# A minibinder against phosphopantetheine adenylyltransferase

Our target was phosphopantetheine adenylyltransferase from Bdellovibrionales, an enzyme of coenzyme A synthesis. Every structure and binding effect you will meet here was inferred by computation rather than observed.

Here is the target: MKAAVYSGSFDPITLGHVDIIRRVQPFFQPLTVLVASAEGKQYFFSLEERVNLVKKSLDGLNVEVQACPGLVVDKARELGAQVLIRGLRGVSDFENERAMAQLNKKLAPEIETFFVFSSPEQAATSSRLVKEIARGGGALEGLLPQPVIEALKKRRVL

And here is the 91-residue starting binder: MKKVFKLVNELLREVKDGEDNLERFLEILEEIAPNVFESYEGGEEQYAAVIGNFLFEMKLYEDENGEHYADLFVENEKTGKTASKTAKLER

Predicted starting complex, target first:
């Protein structure tokens, strides 16, 4: 089976991310989840915190989890990945991601980009998540893995 | 799963060899779809891939009668040519 990476910031990981990872895992061996950190971007959780939350949230799945503080495509090449997987929520995301995939193909011709779309229900989750965190989080069990909910409570966001 | 991997490799090879045969690409997608369906859990599941100059799409779904389908699509992004097919899936 082809080696693949699935990359994202995961700040934090959501049930939408978990669903995508679960759906694609059977097609790739190994599947490595890369927790990305872009220079100049501010994150709610540190890279170490995000990696730990991803590991806990994916417990029981046949995946590897690694930090990726540099370029995702460089890490993917280092891991010998042949496929880079991106999760998408909508058409405007897809247009930008198609353009990025063509650029990545020029930089690393051996790596192809696959896209997995969120369900319509989960596509709306991002906006609701922000609102629920701001309001003290009464409905987060349907949006976030339990380890993430516990981490938010520990930081007194909830 | 090993069959899906073989079929994906065949698709990658066909694109790499410079073939612009959208109907052949669609036939390979149709052979892949049952293997993707083995992991289908309901609702709509949509996938895409950009390989070379081509966009490939697959959408798995269930109709009101519980019948399952794959909508398959390929586009040559340089020429704008497309091909598509709907295949019925069996459990």
């Amino acid at each position: 089976m082809k080696a693949a990476v699935y990359s994202g910031s995961f700040d934090p990981i959501t049930l939408g991310h978990v669903d995508i990872i679960r759906r694609v895992q059977p097609f790739f061996q190994p599947l490595t989840v890369l927790v990305a950190s872009a220079e100049g971007k501010q994150y709610f959780f540190s890279l170490e915190e995000r990696v730990n939350l991803v590991k806990k949230s994916l417990d029981g799945l046949n995946v590897e989890v690694q930090a990726c503080p540099g370029l995702v495509v460089d890490k993917a090449r280092e891991l010998g990945a042949q496929v880079l997987i991106r999760g998408l929520r909508g058409v405007s995301d897809f247009e930008n991601e198609r353009a990025m995939a063509q650029l990545n193909k020029k930089l690393a011709p051996e790596i192809e980009t696959f896209f997995v779309f969120s369900s319509p229900e989960q596509a709306a989750t991002s906006s609701r998540l922000v609102k629920e965190i701001a309001r003290g989080g009464g409905a987060l069990e349907g949006l976030l893995p339990q380890p993430v909910i516990e981490a938010l409570k520990k930081r007194r966001v909830l | 799963m090993k069959k899906v991997f073989k079929l994906v490799n065949e698709l990658l090879r066909e694109v790499k060899d410079g073939e612009d045969n959208l109907e052949r690409f669609l036939e390979i997608l149709e052979e892949i779809a049952p293997n993707v369906f083995e992991s289908y859990e309901g609702g709509e599941e949509q996938y895409a891939a950009v390989i070379g100059n081509f966009l490939f799409e697959m959408k798995l779904y269930e109709d009101e009668n519980g019948e399952h389908y794959a909508d398959l699509f390929v586009e040559n992004e340089k020429t704008g040519k497309t091909a598509s097919k709907t295949a019925k899936l069996e459990r």

The binder laid its first strand alongside a target strand, with Q46, A48 and V50 making backbone hydrogen bonds to the target's F117, F115 and T113. Its first helix rested against the target's M1, K2, F27 and F114. On the other flank, its E77 reached the target's R98 and Q102.

## The paired strand

Trial 1 swapped A to N at position 49, where the alanine lay against the target's F114. With this swap in place, the modelled binder appeared to underperform the start. It found no reliable pose, perhaps because a polar amide is costly to bury against an aromatic ring.

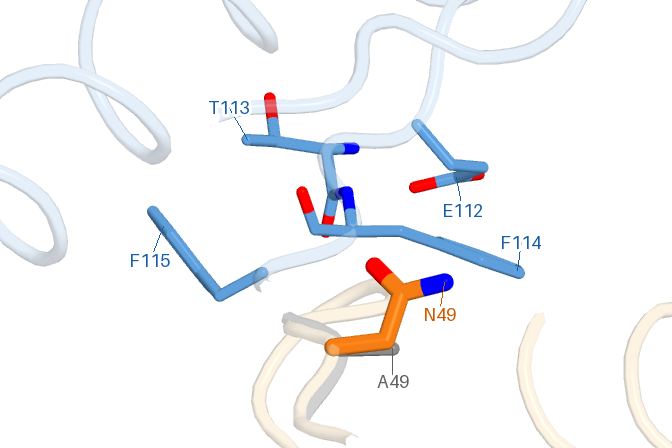
A to N at position 49, overlaid on the earlier pose near the target's F114, with the old side chain gray, the new one orange and target residues blue. Here and below, any dashes link polar atoms that lie close in one sampled model; some don't hold up in repeat predictions, and the text doesn't count them.

Trial 2 swapped A to V at position 48, which touched the target's F94 and F115. Affinity was predicted to stay put. Valine kept the backbone bond and also reached the target's F117, but contacts gained by the second helix and lost by the first may have cancelled out. The alanine stayed.

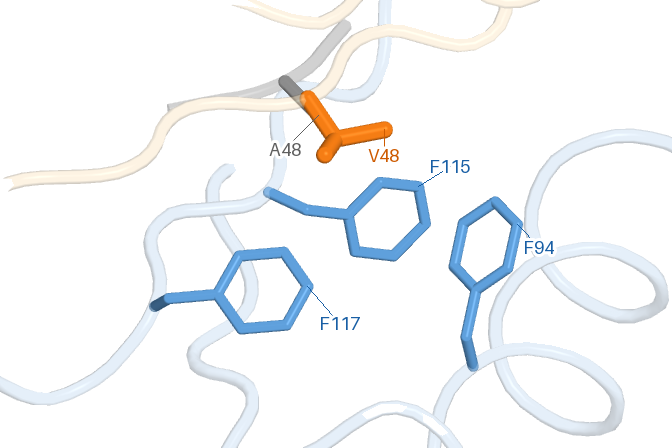
A to V at position 48, with the target's F94, F115 and F117.

Trial 3 combined Q to R at position 46 with Y to E at position 47, which had rested on the target's F117 and V116, respectively. The computed verdict was reduced binding. No convincing pose emerged. Glutamate would be a poor partner for valine, though this trial could not separate the swaps.

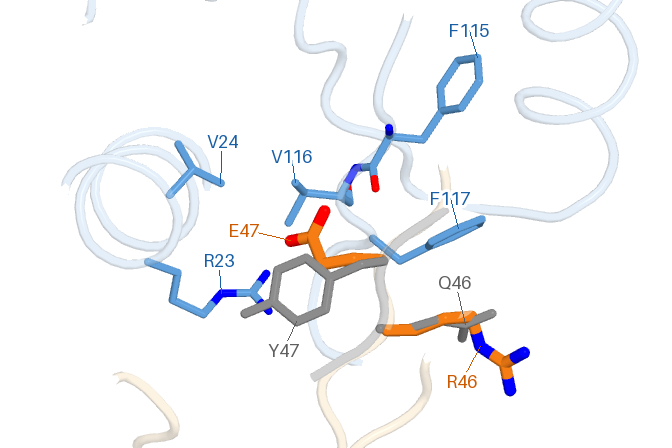
Q to R at position 46 and Y to E at position 47, overlaid on the earlier pose near the target's V116 and F117.

## The flanks of the strand

Trial 4 swapped V to E at position 8, a first-helix residue touching the target's F114. With glutamate there, the binder was predicted to fall behind the start. Its placement became uncertain, plausibly because a charge had entered a greasy contact.

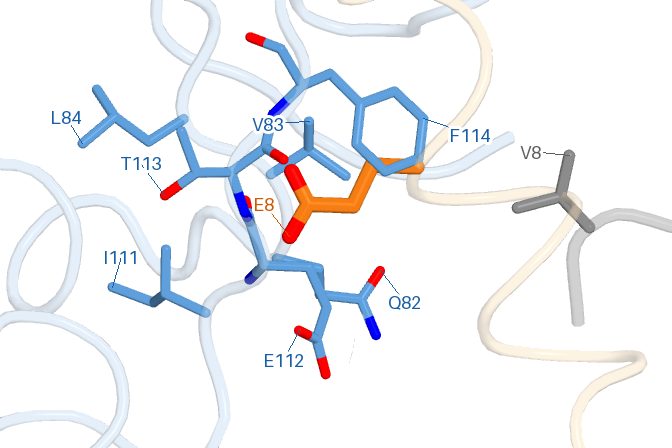
V to E at position 8, overlaid on the earlier pose near the target's V83 and F114.

Trial 5 swapped E to K at position 75 and E to P at position 77. E75 had grazed the target's R98, while E77 formed a salt bridge with it and a hydrogen bond to the target's Q102. Affinity was expected to decrease. The pose was unreliable, and removing both acids while putting a lysine near that arginine may explain why.

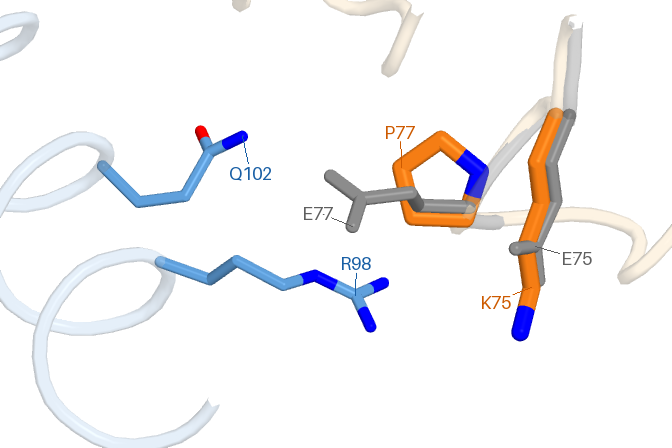
E to K at position 75 and E to P at position 77, overlaid on the earlier pose by the target's R98 and Q102.

Trial 6 paired F to V at position 5, which touched the target's M1 and K2, with A to F at position 48, beside the target's F94 and F115. The predicted verdict was weaker binding, with no settled pose. Position 48 had accepted valine, so a ring may have been too bulky, but the smaller residue at position 5 could also have mattered.

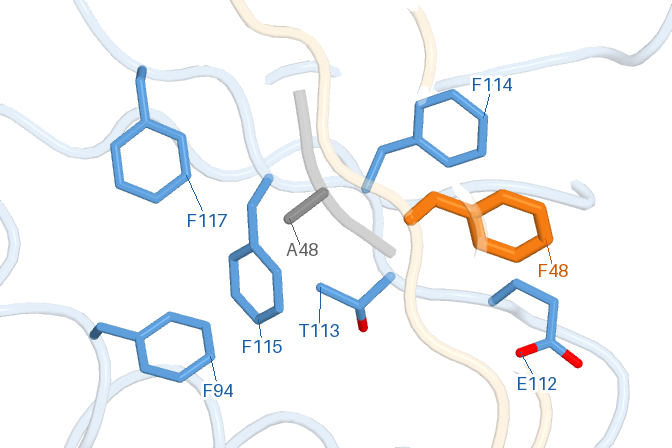
A to F at position 48, among the target's F94, F115 and F117.

Trial 7 swapped V to L at position 4, which lay on the target's F27, and F to Y at position 5, next to the target's M1 and K2. With both in place, the modelled binder appeared to outbind the start, and it became the best design so far. Curiously, neither new residue held a steady target contact. Instead, the binder's R24 gained a salt bridge to the target's E112 and a hydrogen bond to the backbone of its E110, so the benefit may have come from a shift in seating.

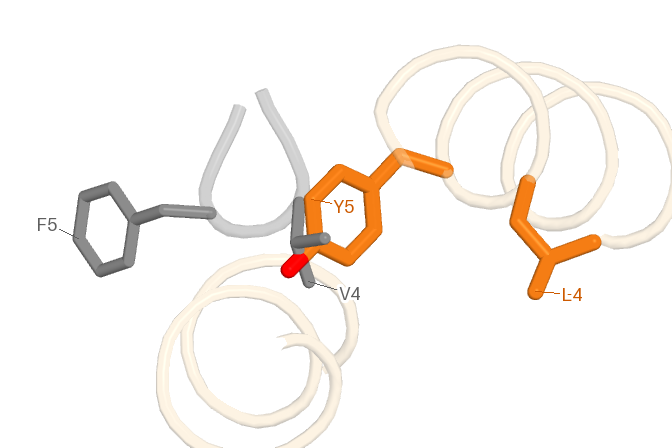
V to L at position 4 and F to Y at position 5, with the old binder overlaid on the new pose and no target residue near enough to draw.

## Along the strand and the second helix

Trial 8 swapped A to L at position 49 and I to S at position 51, which touched the target's F114 and E112, respectively. Predicted affinity went down. Leucine still met F114 and serine hydrogen-bonded to E112, but the binder's R24 lost its hold. Either swap might have nudged the binder out of position.

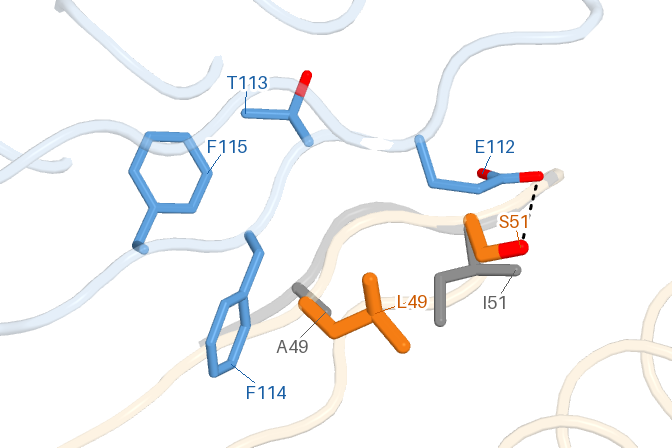
A to L at position 49 and I to S at position 51, with the target's E112 and F114.

Trial 9 tested Q to R at position 46 alone, where glutamine lay against the target's F117 and bonded to its backbone. The computed verdict was improved binding, and the swap was carried forward. Arginine made the same contacts, so they did not explain the gain, although its flat tip can suit an aromatic neighbour. Looking back, the glutamate at position 47 became the likelier problem in trial 3.

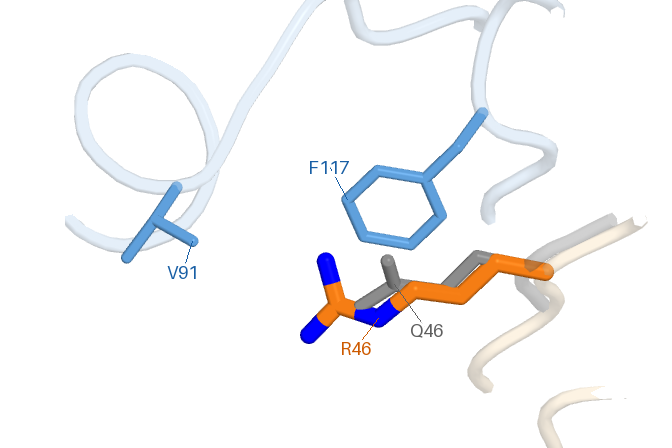
Q to R at position 46, with the target's V91 and F117.

Trial 10 swapped E to R at position 31 and E to L at position 44. E31 had touched the target's M1 and held its K2 through a salt bridge and a hydrogen bond, while E44 rested on the target's P120. With these swaps, the binder was predicted to fall far below the best design so far. It had no dependable pose. Reversing the charge facing K2 was a natural suspect, though never tested alone.

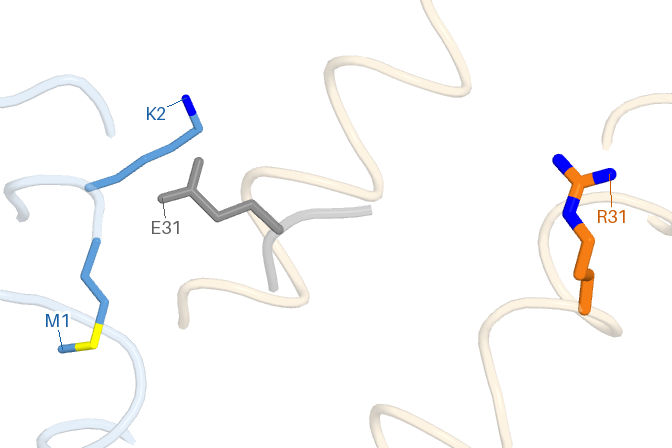
E to R at position 31, overlaid on the earlier pose beside the target's M1 and K2.

Trial 11 swapped V to L at position 50, which touched the target's A101 and bonded to the backbone of its T113. Affinity was expected to stay about the same. Leucine kept both contacts and reached the target's Q102, suggesting spare room but little reward for filling it. The valine stayed.

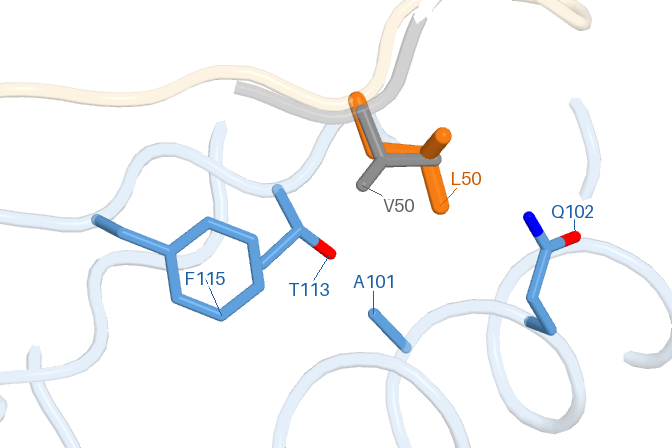
V to L at position 50, with the target's A101, Q102 and T113.

Trial 12 swapped R to K at position 24, the arginine that engaged the target's E110 and E112 and sat near its K105. The predicted verdict was reduced binding. Lysine kept the hydrogen bond to E110 but lost the salt bridge to E112. Arginine's broader tip probably served both partners more easily.

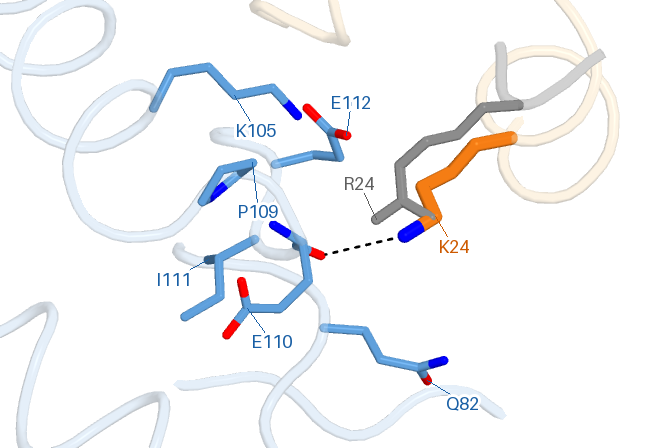
R to K at position 24, with the target's K105, E110 and E112.

Trial 13 combined K to E at position 3, which had no steady target contact, with R to Q at position 46, against the target's F117. The modelled binder appeared to underperform the best design so far. Neither position changed its contacts. The result fitted the preference for arginine in trial 9, though position 3 may have contributed.

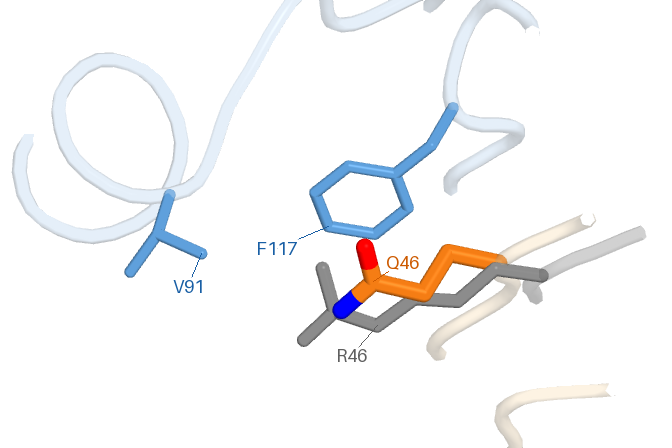
R to Q at position 46, with the target's V91 and F117.

## The helices and the strand's ends

Trial 14 swapped V to R at position 36 and I to Y at position 51, which rested on the target's F27 and E112, respectively. Predicted affinity dropped sharply, and no trustworthy pose remained. Arginine may have brought charge into a hydrophobic patch, or tyrosine may have crowded the strand.

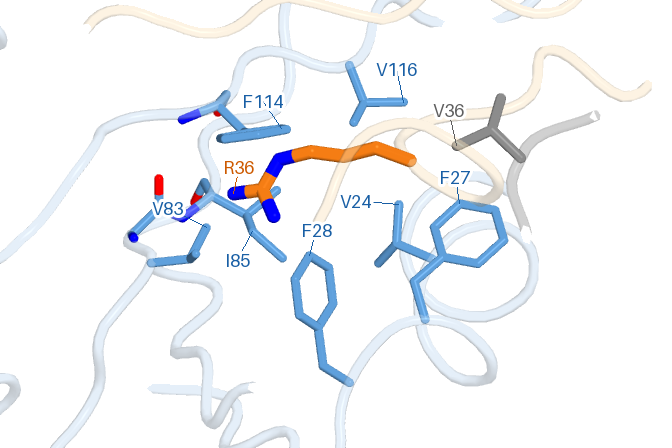
V to R at position 36, overlaid on the earlier pose near the target's F27, F28 and F114.

Trial 15 swapped E to R at position 45, which only brushed the target's R23. The computed verdict was far weaker binding. The binder could not be placed with confidence, most likely because arginine now faced arginine. Even a glancing contact can be sensitive to charge.

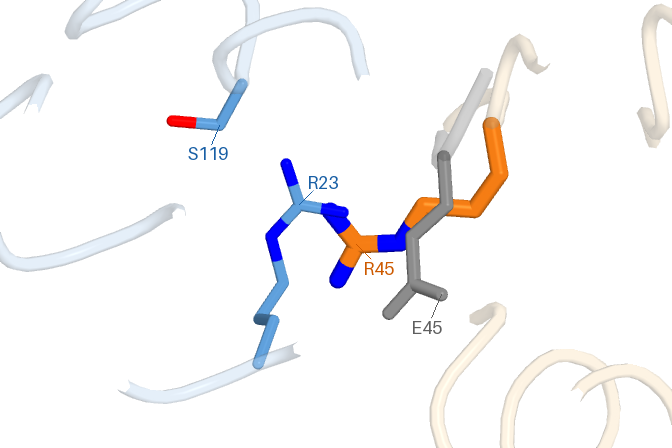
E to R at position 45, with the target's R23 and S119.

Trial 16 swapped N to D at position 9, which by then had no steady target contact. With aspartate there, the binder was predicted to outbind the best design so far, and replaced it. D9 had no steady contact either, but the binder's L4 settled onto the target's P26 and F27, and its Y5 made a backbone bond to P26. Meanwhile, the binder's R24 left the target's E110 and the like-charged K105. The gain seemed to be indirect.

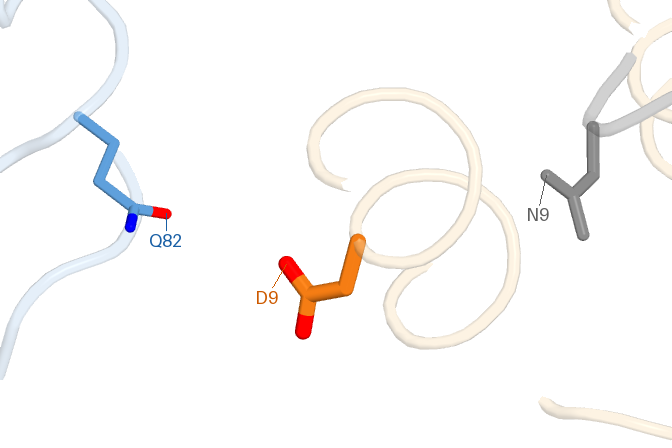
N to D at position 9, with the old binder overlaid on the new pose near the target's Q82.

Trial 17 swapped L to F at position 12, which grazed the target's Q82, V83 and E112, and P to K at position 34, which had no steady target contact. Predicted affinity increased, and both swaps were kept. F12 pressed against the target's K2, V83 and E112, while K34 stayed clear. The binder's I32 also reached the target's F27, and its G52 backbone bonded to the target's K105. The ring may have filled a gap, or losing proline may have relaxed the second helix.

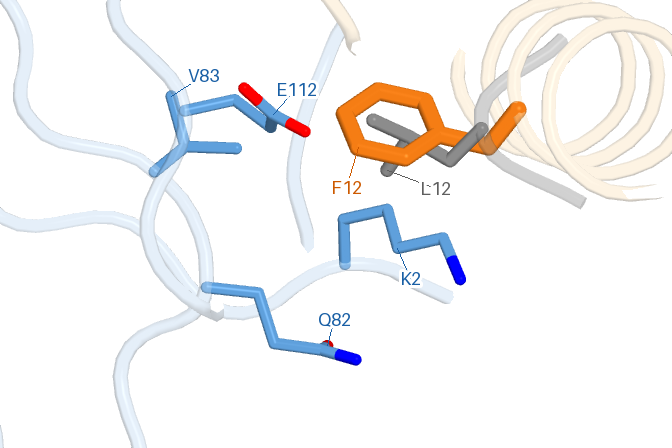
L to F at position 12, with the target's K2, Q82, V83 and E112.

## The whole interface

That design was the best overall, with a confidently modelled interface and predicted binding far better than the start's. It carried L4, Y5, D9, F12, K34 and R46.

Its sequence was: MKKLYKLVDELFREVKDGEDNLERFLEILEEIAKNVFESYEGGEERYAAVIGNFLFEMKLYEDENGEHYADLFVENEKTGKTASKTAKLER

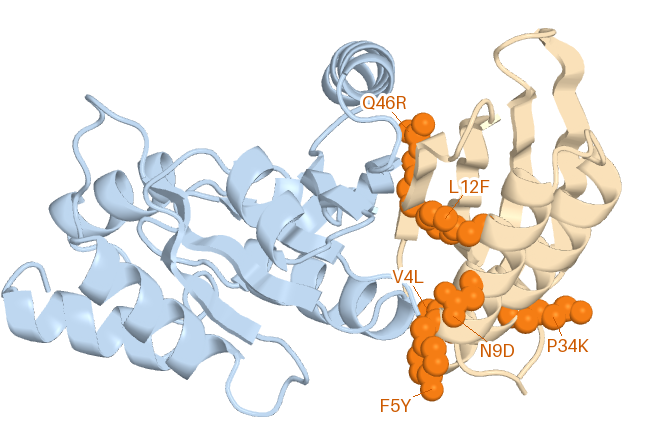
The final complex, with the target pale blue, the binder pale orange and side chains changed from the start as orange spheres.

So what did this target want? The predictions favored a strand pairing with the target's T113, F115 and F117 through binder positions 50, 48 and 46. They favored arginine at 46, tyrosine at 47, alanine or valine at 48, alanine at 49, and valine or leucine at 50, with isoleucine retained at 51.

Beside that strand, the favored design covered the target's F27 with hydrophobic side chains at binder positions 4, 8, 32 and 36, and set a phenylalanine at 12 against the target's V83. Aspartate beat asparagine at 9, and arginine beat lysine at 24, although that arginine was no longer a main contact by the end.

What the predictions disfavored was polarity or charge against the target's F114, and positive charge facing its R23. From paired swaps, and so with less certainty, they also argued against a bulky ring at binder position 48 and against giving up the acids near the target's K2 and R98.